# Fitting a helical minibinder to an AIG2-like domain

This site posed a problem of mixed chemistry: a binder had to cover exposed hydrophobic side chains on a set of strands while accommodating the charges and backbone polar groups around them. The target was a gamma-glutamylcyclotransferase AIG2-like domain-containing protein from Chitinophagaceae, and the binder was a 63-residue minibinder that met it with its second and third helices. Every structure and binding effect here was computed rather than measured.

The target sequence: MTNLMQPDIYRLFVYGSLRSGFHNSVYNYISRYFVFDGMGTVQGKLFDMGEYPAAIPCTEEYFIIGELYHIAQVEEFGWVMEQLDDYEGLLVEPGGIPLYRRELVNVLFKNTAVTSWMYWYNRPVTNEPRIESGDYVAYKMRIGK

The starting binder: MMTAEEAIAKMTEDEVFEKELGAEEKINELLRAGAGYEDIKPYFEILDAAHEKRLREFEEAEQ

This is the structural model for those sequences.
């Protein structure tokens, strides 16, 4: 119901497996269609789910560190995001709940807030450890040393 | 002294990683304390420089 007249927002904030620190086919896809703008933060909590991160919005002052991008060719945004939505939002079985959902968020970028798309975790988090730094890439690199 | 970009350029991969972790921790502390951008800016500059270096290396490996 909300956002039936969504603005044309052509930015994407990534914090997990889509980040440049992971050498996979999905990041190759992002680097082909998006331009890196800089590092930023979003208010939220980040958890280690073992094989992937879970970002959860919060009202507490916890922050997620990630990469801000914008689309290189605005006319491609719809199609590009449809592919990413499929990758991030695939149902794992009939009647299943999507692993992530995509929403507009405010990203603290330099000295201002900019609106960007972001993928939030869409399932419960119960006892998984919180990543205090808010940086999933750095966290995974530290534990894998 | 030197810029974050210049400093990062002289570092090994392990040194860059440790600098990033320190900067991230500091950014979180400062944001929670309600610090102004001028206090946080040097740490974001470190993260940006580290990311640009890593992205450049990734692009070169794709060539």
């Amino acid at each position: 119901m909300t956002n039936l007249m969504q603005p044309d927002i052509y930015r994407l904030f990534v914090y997990g497996s889509l980040r440049s620190g992971f050498h996979n086919s999905v990041y190759n896809y992002i680097s082909r269609y998006f331009v890196f703008d800089g590092m930023g933060t979003v208010q939220g909590k980040l958890f280690d789910m073992g094989e992937y991160p879970a970002a959860i919005p919060c009202t507490e002052e916890y922050f997620i560190i990630g990469e801000l991008y914008h689309i290189a060719q605005v006319e491609e945004f719809g199609w590009v995001m449809e592919q990413l939505d499929d990758y991030e939002g695939l149902l794992v079985e009939p009647g299943g709940i999507p692993l992530y959902r995509r929403e507009l968020v405010n990203v603290l970028f330099k000295n201002t807030a900019v609106t960007s798309w972001m993928y939030w975790y869409n399932r419960p988090v119960t006892n998984e450890p919180r990543i205090e730094s808010g940086d999933y890439v750095a966290y995974k690199m530290r534990i894998g040393k | 002294m030197m810029t974050a970009e210049e400093a990062i350029a002289k570092m090994t991969e392990d040194e860059v990683f440790e600098k990033e972790l320190g900067a991230e921790e500091k950014i979180n502390e400062l944001l929670r304390a309600g610090a102004g951008y001028e206090d946080i800016k040097p740490y974001f500059e470190i993260l940006d420089a580290a990311h640009e270096k890593r992205l450049r290396e990734f692009e070169e490996a794709e060539q």

Each design was built from, and compared with, the best one so far, which we will call the template.

## Ile27 to Gln

We begin on binder helix 2, where Ile27 only grazed the target's Thr41. Swapping it for Gln was predicted to be severely damaging. No reliable pose emerged. So slight a contact hardly explains this, though Ile may have supported the binder's own fold.

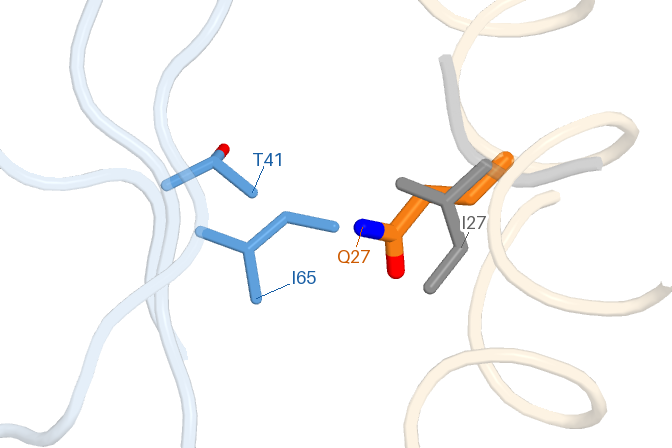
Ile27 to Gln near target Thr41 and Ile65, with the old side chain gray, the new one orange and target residues blue. The close-ups each come from a single predicted structure, whose polar contacts are dashed; the description keeps to bonds found in a majority of the models.

## Glu24 to Trp

Glu24, also on helix 2, lay against target Ile65 and the like-charged Asp135. Trp here was predicted to weaken binding greatly. The binder could not be placed with confidence, perhaps because the indole ring lacked room.

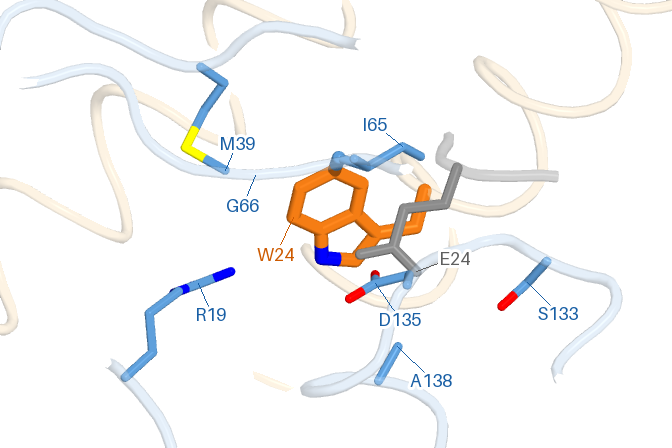
Glu24 to Trp, with target residues including Ile65, Ser133 and Asp135.

## Leu21 to Glu

One turn earlier, Leu21 rested on target Ala138 and Arg142. With Glu in its place, the predicted effect was positive, and this design became the template. Glu21 formed a salt bridge with Arg142, suggesting that a complementary charge suited this spot better than hydrocarbon did.

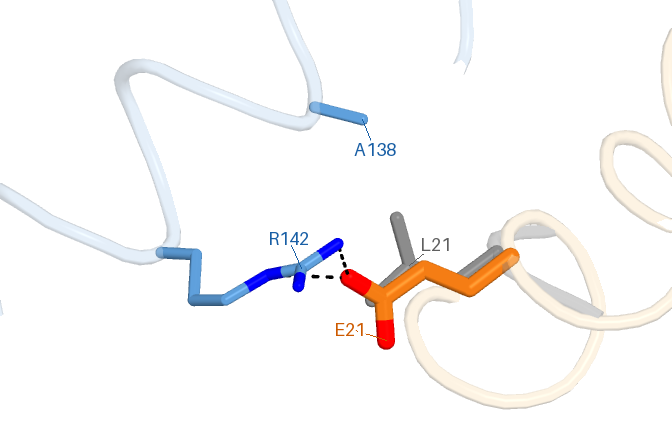
Leu21 to Glu beside target Ala138 and Arg142.

## Phe58 to Lys

Near the end of binder helix 3, Phe58 touched target His23, Tyr27 and Asn28. The swap to Lys was predicted to be deleterious. Only the Tyr27 contact survived, probably because a flexible chain covered less surface than a flat ring.

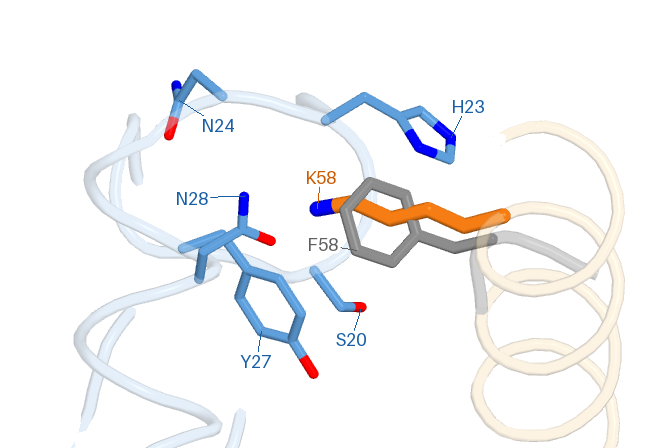
Phe58 to Lys, with target residues including His23, Tyr27 and Asn28.

## Arg32 to Tyr

Arg32 on helix 2 donated a hydrogen bond to the backbone of target Glu61. For Tyr, the predicted effect was strongly negative. No dependable pose was found; a rigid ring may have been unable to reach that loop as Arg did.

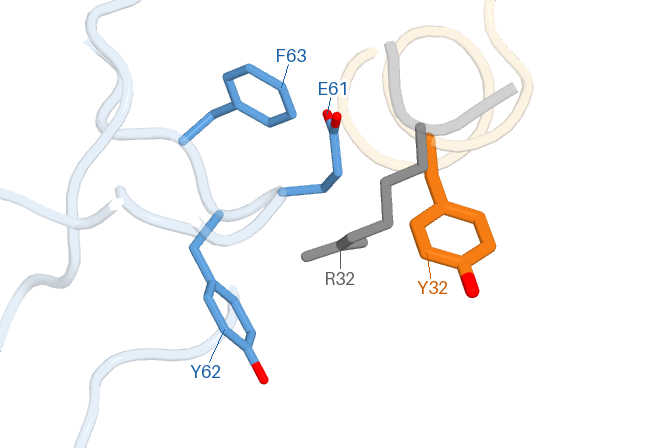
Arg32 to Tyr near target Glu61, Tyr62 and Phe63.

## Phe44 to Tyr

Now consider adding just a hydroxyl. Phe44 on helix 3 lay across target Met39, Gly40 and Thr41, and Tyr there was predicted to be highly damaging. The ring kept those neighbours and even hydrogen-bonded to Thr41, so the contacts do not explain the loss. Stripping water from the hydroxyl may have cost more than the bond repaid.

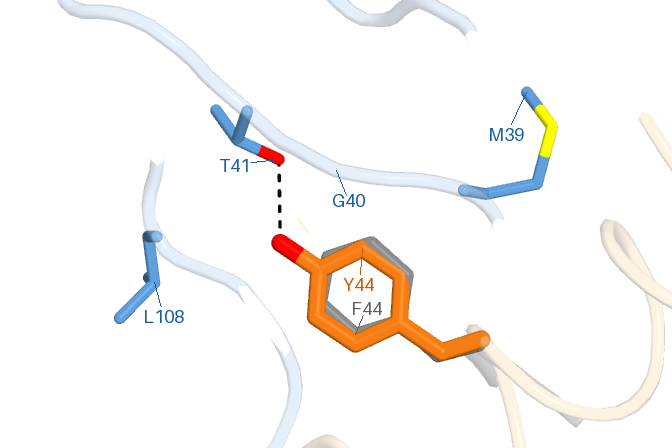
Phe44 to Tyr with target Met39, Gly40, Thr41 and Leu108.

## His51 to Ile

Further along helix 3, His51 hydrogen-bonded to target Ser20 and Glu67 and leaned on Phe36. Replacing it with Ile was predicted to weaken binding sharply. Ile touched Phe36, Met39 and Glu67 but made neither hydrogen bond, and binder Phe17 lost contact with target Ala138 and Arg142. Either loss could have contributed.

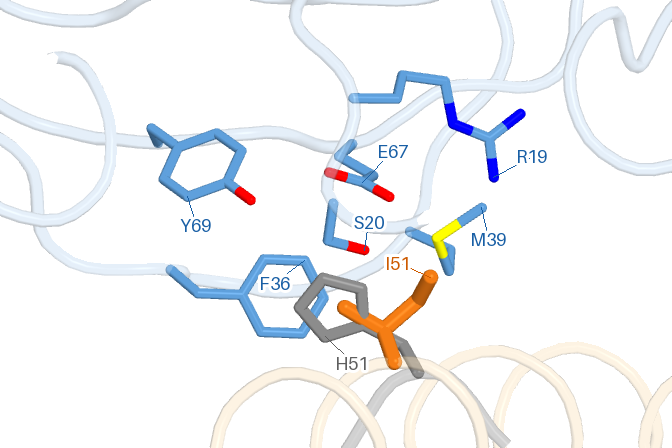
His51 to Ile, with target residues including Ser20, Phe36, Met39 and Glu67.

## His51 to Trp

What about giving that same His, the partner of Ser20 and Glu67, a larger ring? Trp was predicted to be strongly deleterious. It met target Phe36 and Glu67 but hydrogen-bonded to Tyr69 instead, while binder Phe17 again left Ala138. Its bulk may have disturbed how the helices sat.

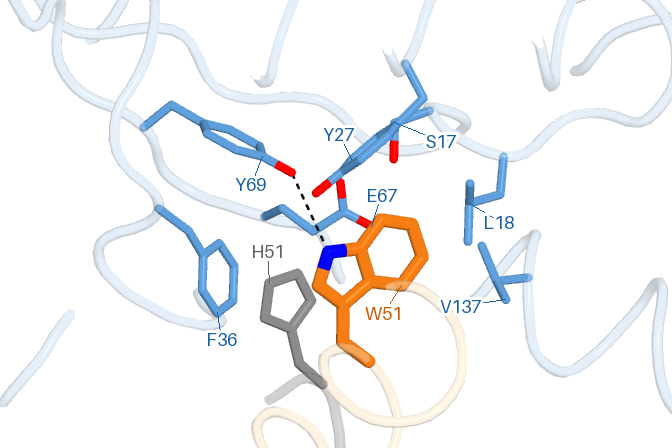
His51 to Trp, with target residues including Phe36, Glu67 and Tyr69.

## Asp48 to Gln

Asp48 on helix 3 hydrogen-bonded to the backbone of target Met39. Gln was predicted to be advantageous and was carried forward. It traded that bond for packing against target Phe36 and Met39, and the pose shifted. Binder Glu24 gained a salt bridge to Arg142, Ile27 reached Ile65, and Tyr37 made a backbone hydrogen bond with Asn111. Other contacts lapsed, so the benefit may have reflected the overall reseating.

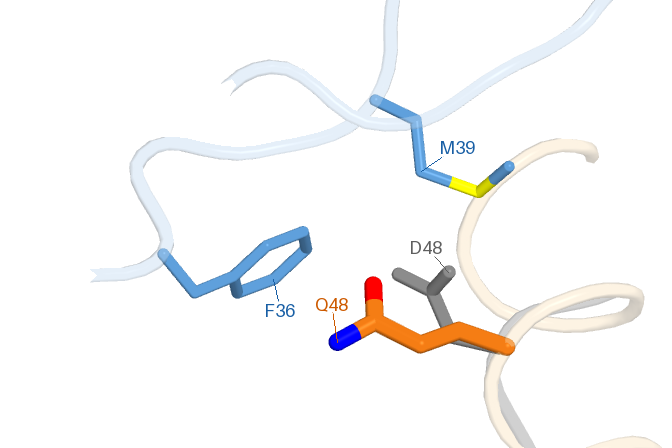
Asp48 to Gln near target Phe36 and Met39, with the old binder laid onto the new pose.

## Asn28 to His and Tyr37 to Leu

Binder Asn28 hydrogen-bonded to the backbone of target Ser133, while binder Tyr37 engaged the loop at Lys110 and Asn111. Swapping them for His and Leu, respectively, had a very negative predicted effect. His kept the backbone bond and Leu met target Leu108, Asn111 and Thr112, but the pose moved and binder Glu24 lost its salt bridge. Neither swap can be blamed alone.

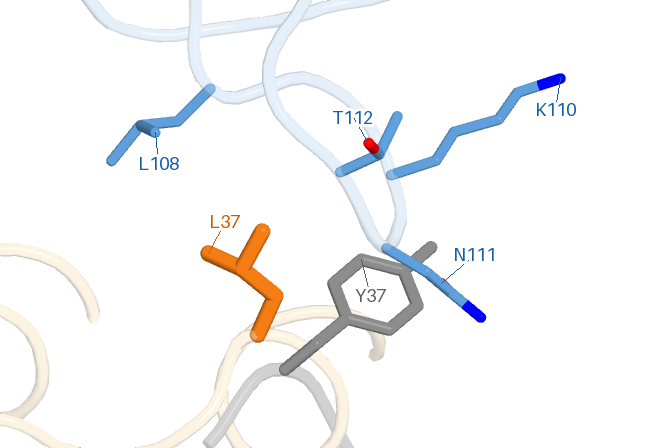
Tyr37 to Leu near target Leu108, Lys110, Asn111 and Thr112, with the old binder laid onto the new pose.

## Phe17 to Glu

Early in helix 2, Phe17 sat against target Met141 and Arg142. Glu was predicted to be severely damaging. The design had no trustworthy pose, which suggests that covering Met141 mattered more than offering Arg142 another acid.

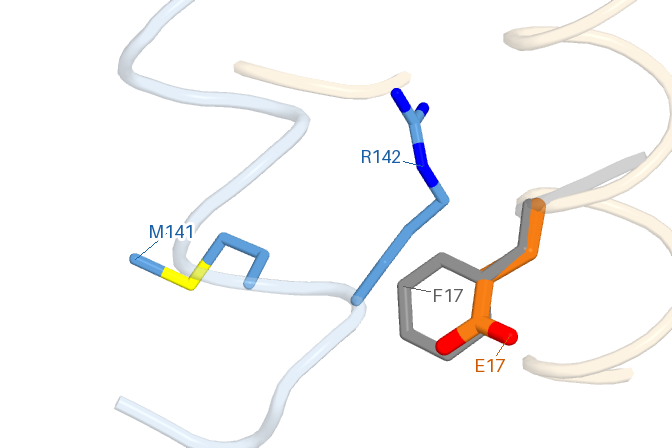
Phe17 to Glu near target Met141 and Arg142, with the variant laid onto the earlier design's pose.

## Leu55 to Ile

Leu55 on helix 3 had no consistent partner on the target. Its isomer Ile was predicted to be neutral, and the template kept Leu. Ile found no stable partner either, which probably explains the indifference, although binder Phe17 picked up target Lys145.

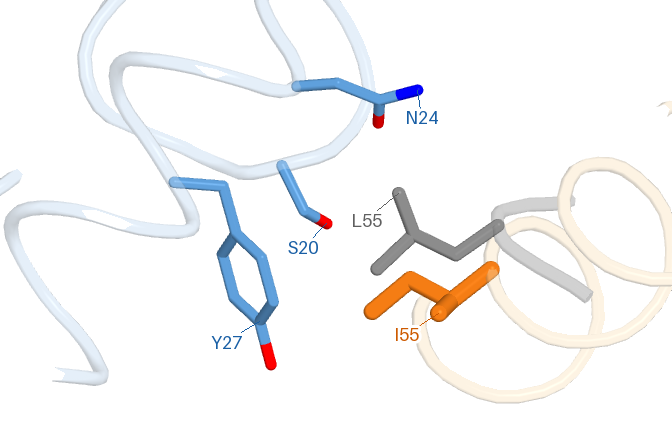
Leu55 to Ile with target Ser20, Asn24 and Tyr27.

## Leu31 to Phe

Leu31 on helix 2 nestled against target Thr41 and Phe63. Enlarging it to Phe was predicted to weaken binding drastically. The binder adopted a different pose, with the ring on target Tyr27, Ser31 and Tyr69, presumably because the original niche was too small.

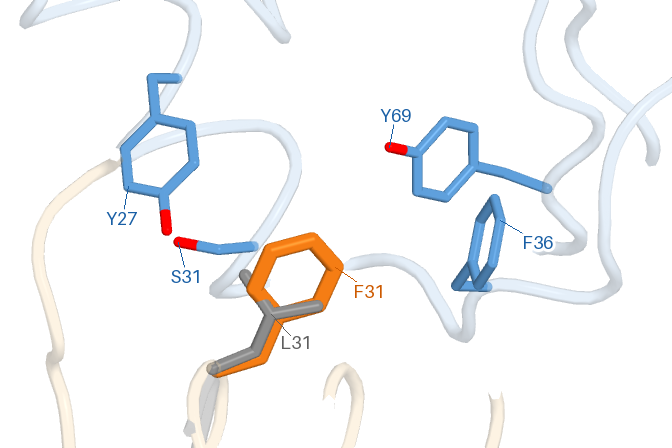
Leu31 to Phe near target Tyr27, Ser31, Phe36 and Tyr69, with the old binder laid onto the new pose.

## Glu24 to Ser

By now, binder Glu24 touched target Ser133 and bridged to Arg142, while still lying close to Asp135. Ser was predicted to strengthen binding and joined the template. In a shifted pose, it hydrogen-bonded to Asp135 and fitted against Ile65 and Ser133. Replacing a repelling charge with a small donor apparently outweighed the lost salt bridge, whereas Trp had removed the charge but added bulk.

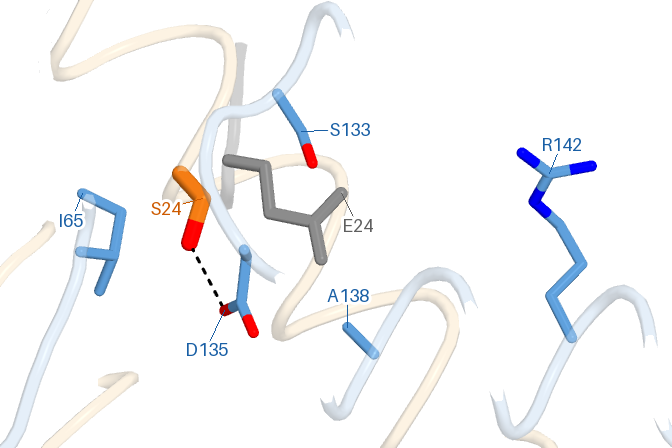
Glu24 to Ser, with target residues including Ile65, Ser133 and Asp135.

## Gln48 to Asp and His51 to Val

On helix 3, Gln48 touched target Phe36, and His51 still bonded to Ser20 and Glu67. Returning the first to Asp while swapping the second for Val was predicted to be beneficial, and both were kept. Asp48 regained the Met39 backbone bond, and Val51 settled against Phe36, Met39 and Glu67.

Notice that binder Arg54 took over the histidine's partners, hydrogen-bonding to Ser20 and forming a salt bridge with Glu67. Val may have left room that Ile and Trp did not. But those were tried on an earlier template, and neither of the present swaps was isolated, so the credit belongs to the pair.

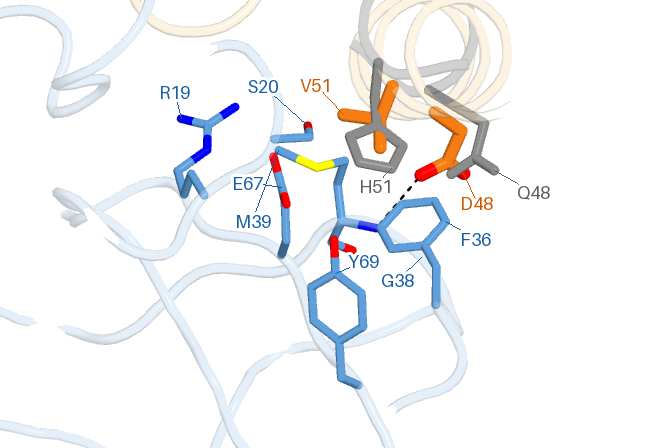
Gln48 to Asp and His51 to Val, with target residues including Ser20, Phe36, Met39 and Glu67.

## Glu25 to Asp and Leu31 to Gly

On helix 2, Glu25 touched target Ser133, and Leu31 met Thr41, Phe63 and Leu108. Shortening them to Asp and Gly was predicted to be tolerated, without gain, so the template stood. Asp kept Ser133, while Gly merely brushed Glu61 and Phe63. The contacts do not explain why losing Leu cost so little, and the paired swap could have masked an effect.

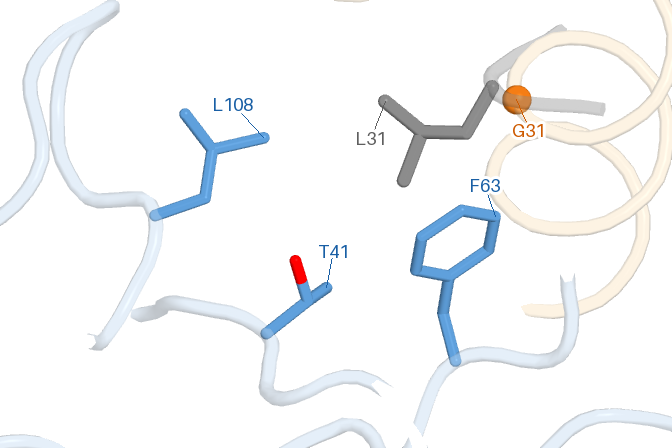
Leu31 to Gly with target Thr41, Phe63 and Leu108.

## Leu21 to Glu, Glu24 to Ser and His51 to Val together

The best design overall carried these three swaps, with position 48 back at its original Asp. It was predicted to bind far better than the start, and its interface was modelled with confidence.

Its sequence: MMTAEEAIAKMTEDEVFEKEEGASEKINELLRAGAGYEDIKPYFEILDAAVEKRLREFEEAEQ

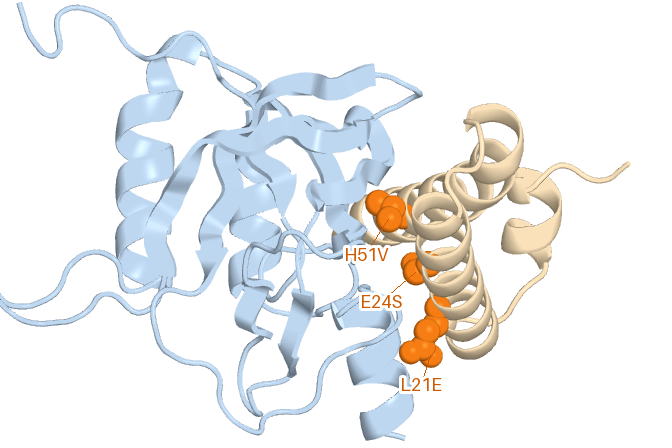
The whole final complex, with the target pale blue, the binder pale orange and side chains that differ from the start as orange spheres.

So what did this target want from a binder? The predictions favored nonpolar rings at binder positions 17, 44 and 58, facing target Met141, the Met39 strand and Asn28, respectively. They also favored keeping Arg32 on the target's Glu61 backbone, and keeping binder Asn28 and Tyr37, though those two were tested only together.

Around the charges, they favored an acid at binder position 21 opposite Arg142 and a small hydrogen-bond donor at 24 opposite Asp135. A compact Val51 was favored in company with Asp48, with Arg54 serving target Ser20 and Glu67.

They disfavored bulky rings at binder positions 24 and 31, Trp or Ile as a lone swap at 51, a hydroxyl on ring 44, and Glu17, Gln27 or Lys58 in place of hydrophobic residues.